Researcher: Which surface of the target does this nanobody cover? The target is a cupin from Alphaproteobacteria: MSKKSDFNENSVLKTNLSSAEVLLENESTRITYHHIKPGQETGWHRHDKNYVAYHLKSGNLIHQDSDGSSGTIKSESGKASFYDVGNGFDHNAINVGEEDIIALEIEYKK

The starting nanobody, numbered sequentially rather than by an antibody scheme, is: QVQLVETGGGLVQPGGSLRLSCTASGFTVSDYIMTWYRQAPGKQRELVAVILAGDGTPNYTDSVRGRFTISRDNTKNMVYLQMNSLKPEDTAVYYCNVAGYTSWGQGTQVTVSS

Modeller: It covers a stretch near the target's N-terminus, including D6, F7 and L13, a strand surface around I62, Q64 and S70, and loops carrying G39, E41 and V96. All structures and outcomes here come from comparing computed predictions, not from measurements.

Researcher: The first step makes G100->Y and T102->Y in CDR3. The G100 backbone hydrogen-bonds to target E41, and T102 rests against target V12 and L13. What happens?

Modeller: The pair scores far below the start, with no reliable placement on the target. Two large rings may crowd the interface, though neither can be blamed individually.

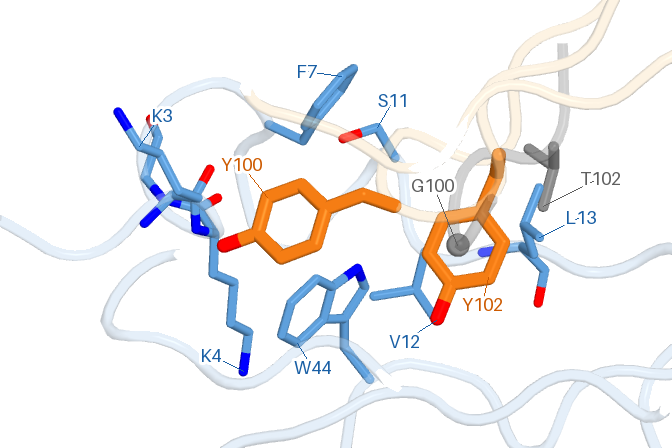
G100->Y and T102->Y overlaid on the earlier pose, with old side chains gray, new ones orange, and target K3, F7, V12, L13 and W44 among those in blue. In every panel, a dashed line is a polar contact in that particular model; some don't hold up in repeat predictions, and the text doesn't count them.

Researcher: What about V98->Y, where CDR3 touches target F7?

Modeller: Predicted affinity decreases sharply, and the pose becomes uncertain. The space beside F7 probably fits valine but not tyrosine.

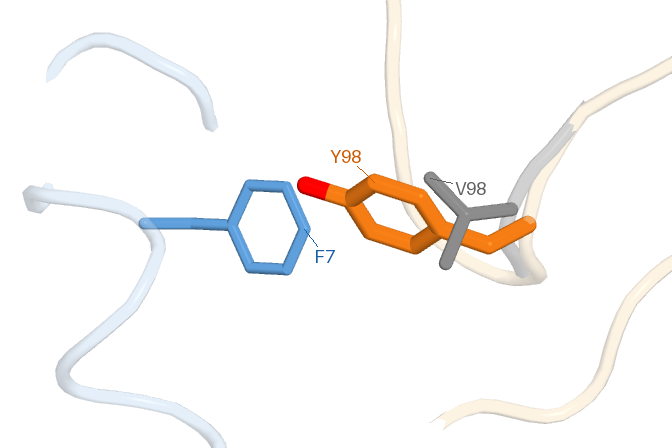
V98->Y overlaid on the earlier pose, with target F7.

Researcher: T57 in CDR2 has no consistent target contact. How does T57->I fare?

Modeller: It is predicted to bind far worse, with no dependable pose. The contacts do not explain why.

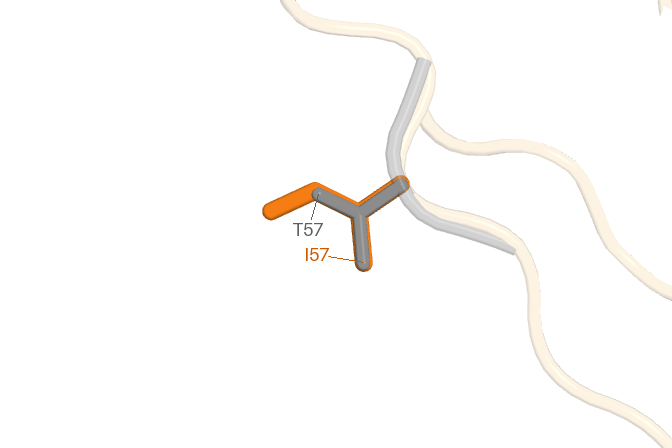
T57->I overlaid on the earlier pose.

Researcher: And Y32->S with Y101->D? In CDR1, Y32 touches target K3, D6 and F7, hydrogen-bonding to D6 and the K3 backbone. In CDR3, Y101 meets target F7 and S11.

Modeller: Together they are predicted to impair binding severely, leaving the placement unresolved. Removing both rings plausibly strips the nonpolar cover from F7.

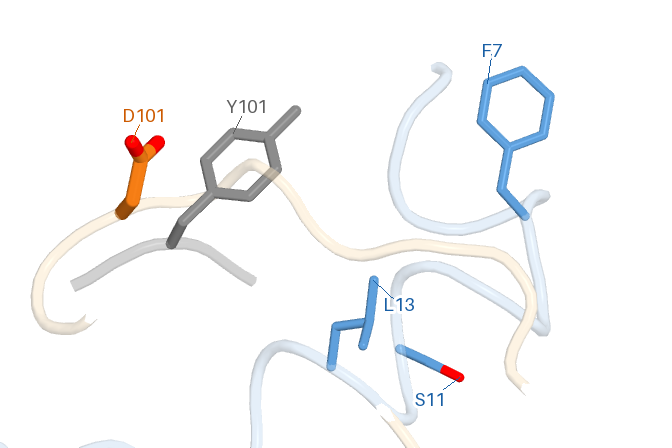
Y101->D with target F7, S11 and L13.

Researcher: What of F27->N with I33->L in CDR1? F27 lies against target F7, and I33 against target I62, H63, Q64 and S70.

Modeller: This scores far below the start and has no trustworthy pose. The lost ring or leucine's different branching could be responsible.

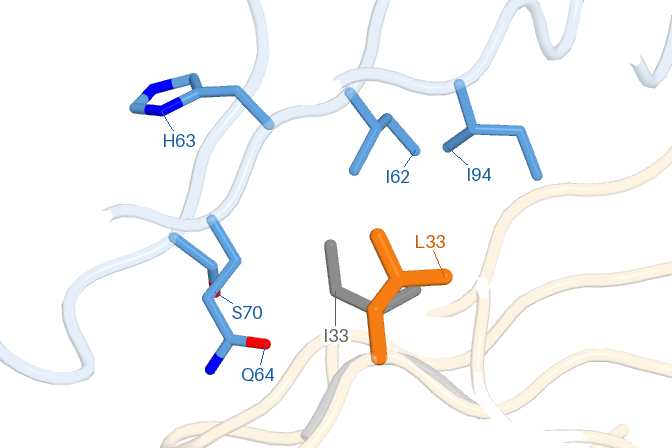
I33->L overlaid on the earlier pose, with target I62, H63, Q64, S70 and I94.

Researcher: T35 in CDR1 just grazes target I94. What does T35->Y do?

Modeller: Predicted affinity decreases greatly, and no clear pose emerges. A light contact may not mean there is room for a ring.

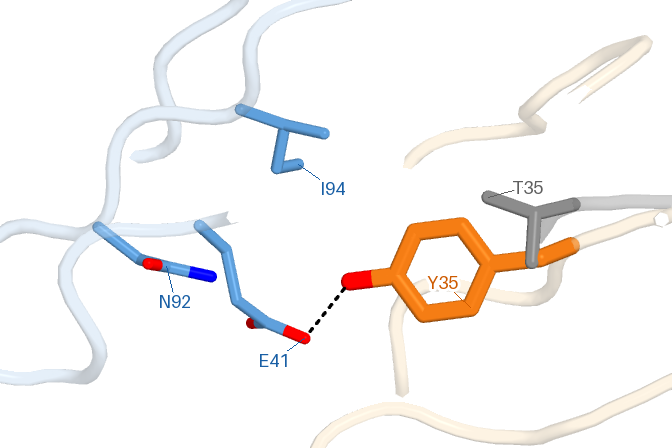
T35->Y with target E41, N92 and I94.

Researcher: How about A53->S in CDR2 with T102->N in CDR3? The A53 backbone hydrogen-bonds to target S70, while T102 touches target V12 and L13.

Modeller: The pair is predicted to improve binding, and both changes carry forward as the current lead. S53 keeps the backbone bond and adds hydrogen bonds to target S70 and the G68 backbone. N102 touches L13 and forms a backbone-to-backbone bond with target S11, as binder G100 now does with L13. Small polar side chains probably suit these hydrogen-bonding surfaces, but this step cannot divide the credit.

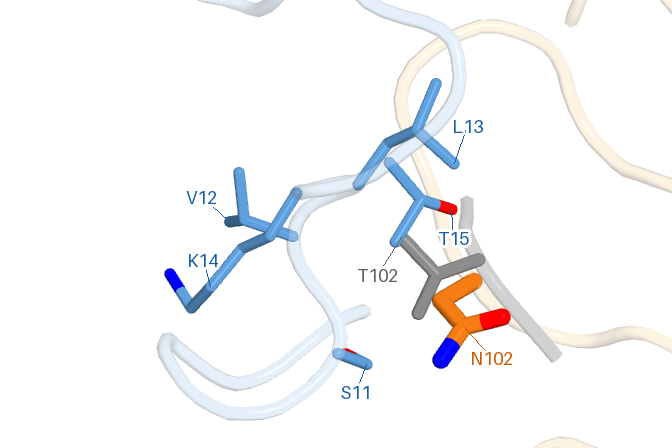
T102->N with target S11, V12, L13, K14 and T15.

Researcher: In that lead, L52 of CDR2 sits against target I62, S70 and G71. What follows from L52->A?

Modeller: It scores far below the current lead. Alanine only brushes S70, and CDR3 loses some contact too. Leucine's reach seems necessary to cover this patch.

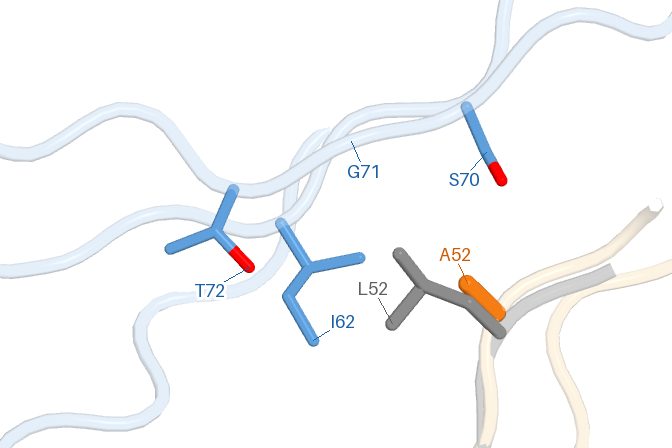
L52->A with target I62, S70, G71 and T72.

Researcher: Binder F27 now touches target D6 as well as F7. What about F27->R?

Modeller: Predicted affinity increases, so R27 joins the current lead. It forms a salt bridge with D6, and the pose shifts. Framework R45 gains contact with target L13 and a hydrogen bond to the K14 backbone, while binder Y32 lets go of D6 and F7. The gain may reflect both charge pairing and the new seating.

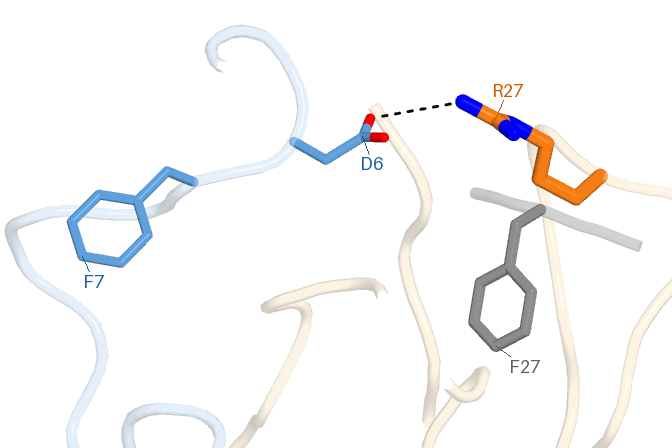
F27->R with target D6 and F7.

Researcher: And T35->N, at that glancing contact with target I94?

Modeller: The variant is predicted to bind far worse than the current lead and cannot be placed reliably. Since tyrosine also fares poorly, threonine's compact, branched shape may support the binder's local structure.

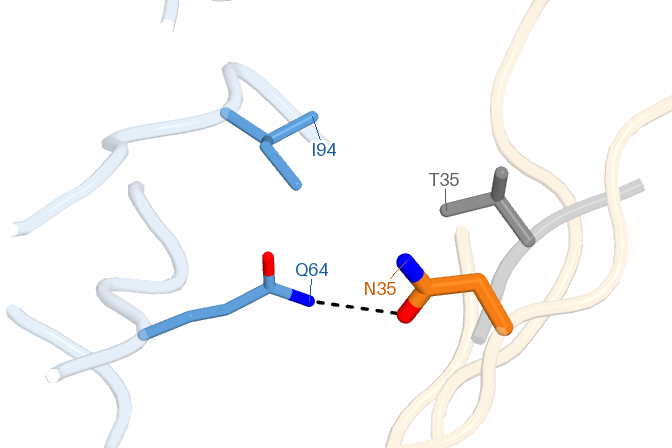
T35->N with target Q64 and I94.

Researcher: D31 in CDR1 hydrogen-bonds through its backbone to target Q64. What does D31->N give?

Modeller: It scores below the current lead. That bond survives, but binder R45 and S53 each lose a hydrogen bond, while framework Y37 gains one to target N16. The negative charge may help position the binder, although it has no salt bridge in the current lead.

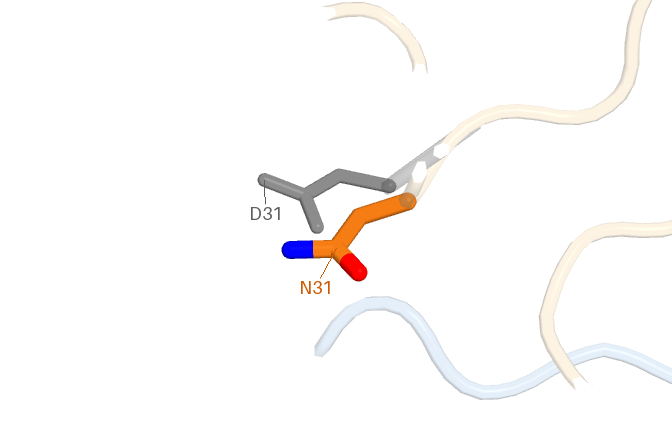
Close-up of D31->N.

Researcher: What about G100->L, where the binder's backbone bonds to target E41?

Modeller: It is predicted to impair binding greatly, and the pose is uncertain. A side chain may obstruct the close approach that glycine allows.

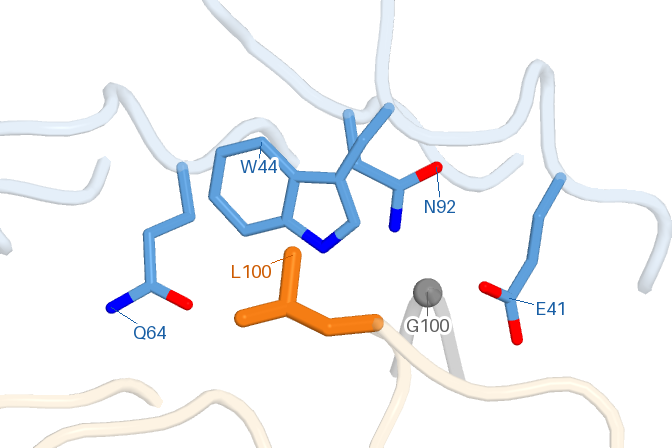
G100->L overlaid on the earlier pose, with target E41, W44, Q64 and N92.

Researcher: How do D31->L and S53->G fare together? The D31 backbone bonds to target Q64, and S53 now bonds to target Q64, S70 and the G68 backbone.

Modeller: Predicted affinity decreases. L31 only skims target K3 and G68, G53 hardly reaches S70, and binder R45 loses its contacts. The missing hydrogen bonds are a likely cause, though the two changes are not separated.

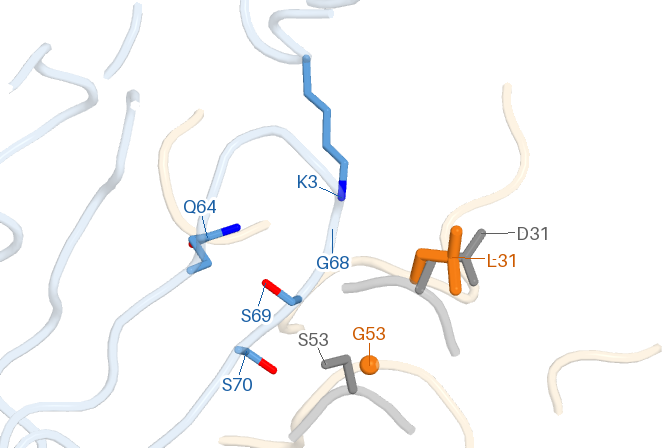
D31->L and S53->G with target K3, Q64, G68, S69 and S70.

Researcher: And G100->N, a polar option at the backbone bond to target E41?

Modeller: It scores far below the current lead, without a settled pose. With leucine also disfavored, the position probably needs glycine's size or backbone freedom, regardless of polarity.

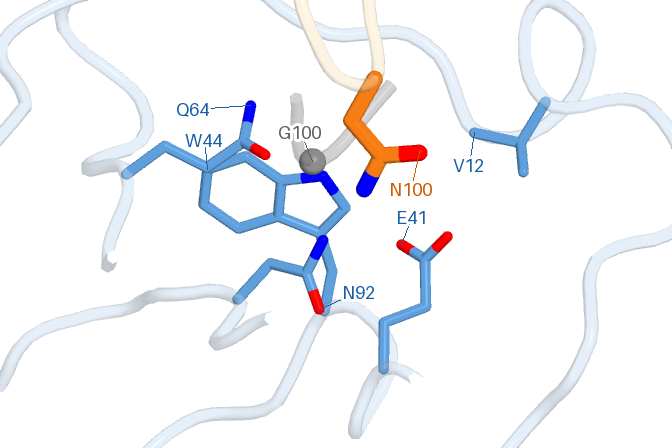
G100->N with target V12, E41, W44, Q64 and N92.

Researcher: In the current lead, N102 touches target K14 and hydrogen-bonds to the T15 backbone. What does N102->Y do?

Modeller: Predicted affinity decreases steeply, and the binder has no clear placement. Tyrosine is probably too large to make the same bond.

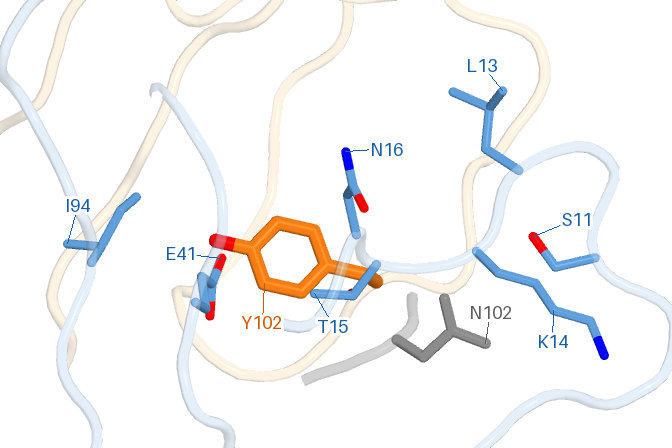
N102->Y overlaid on the earlier pose, with target residues including L13, K14 and T15.

Researcher: What about N102->T, restoring the starting residue at that contact with target K14 and T15?

Modeller: The reversion is predicted to bind far worse, with an unreliable pose. This isolates N102 as important in the current lead, perhaps because its amide reaches a backbone that the shorter threonine cannot.

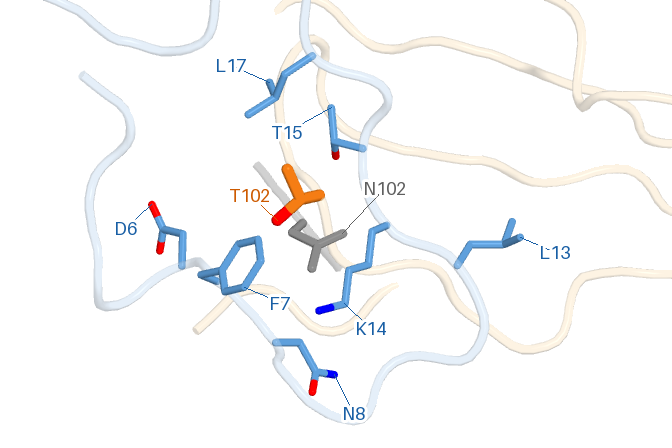
N102->T overlaid on the earlier pose, with target residues including F7, L13, K14 and T15.

Researcher: Binder R27 makes the salt bridge with target D6. How does R27->K compare?

Modeller: It scores far below the current lead. Lysine keeps the charge but holds no consistent target contact, and binder Y101 loses its backbone bond to target T15. Arginine's longer reach and broad guanidinium group appear to matter.

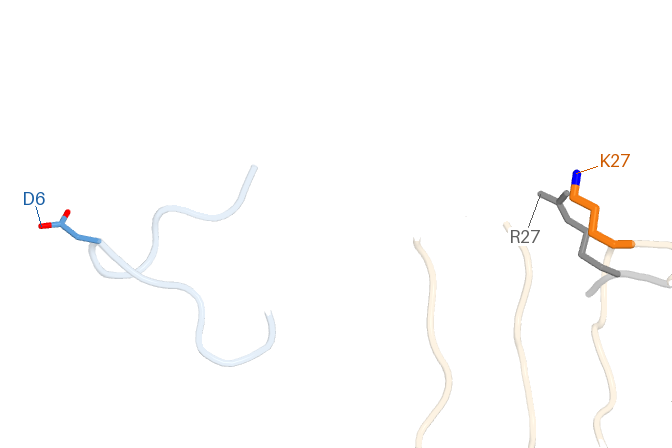
R27->K with target D6.

Researcher: And S53->Q, where serine bonds to target Q64, G68 and S70?

Modeller: This is predicted to impair binding heavily, leaving no credible pose. Glutamine is polar too, but likely too long for these close hydrogen bonds.

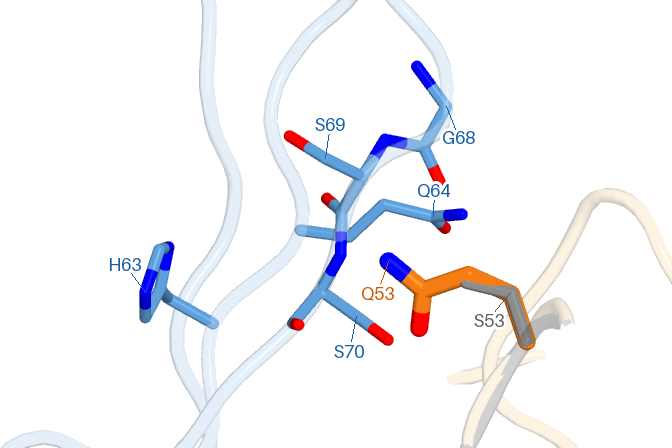
S53->Q overlaid on the earlier pose, with target H63, Q64, G68, S69 and S70.

Researcher: V50 in CDR2 rests on target V96. What comes of V50->W?

Modeller: It is predicted to bind much worse, and its placement is uncertain. The bulky indole probably pushes the surfaces apart.

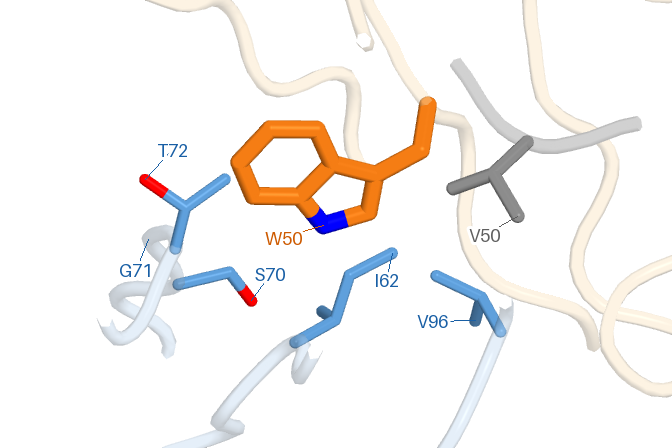
V50->W with target I62, S70, G71, T72 and V96.

Researcher: Which design is best overall?

Modeller: The one carrying F27->R, A53->S and T102->N, which scores far above the start and has a confidently predicted interface: QVQLVETGGGLVQPGGSLRLSCTASGRTVSDYIMTWYRQAPGKQRELVAVILSGDGTPNYTDSVRGRFTISRDNTKNMVYLQMNSLKPEDTAVYYCNVAGYNSWGQGTQVTVSS

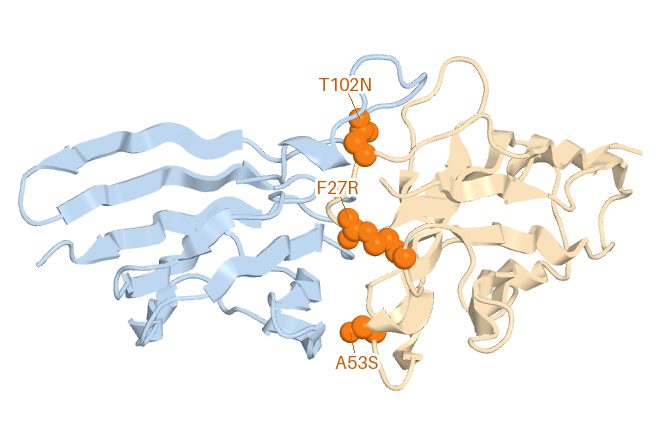
The whole final complex, with the target pale blue, the binder pale orange, and side chains that differ from the start as orange spheres.

Researcher: What does this target want from a binder?

Modeller: The predictions favor polar side chains of the right length: arginine at 27 to pair with target D6, asparagine at 102 to bond to the target's T15 backbone, and probably serine at 53 among target Q64, G68 and S70, though its gain over alanine is never isolated. They also favor keeping leucine at 52 against target I62, glycine at 100 beside target E41, aspartate at 31, threonine at 35 and 57, and compact valines at 50 and 98.

Binder I33 on the strands, Y101 against target W44, and framework Y37, R45, L47 and W104 also carry the modelled interface, although none is changed alone. The predictions argue against large rings at 35, 50, 98 and 102, a side chain at 100, and trimming L52. Even mild-looking swaps, such as lysine at 27 or threonine at 102, sharply lower predicted affinity.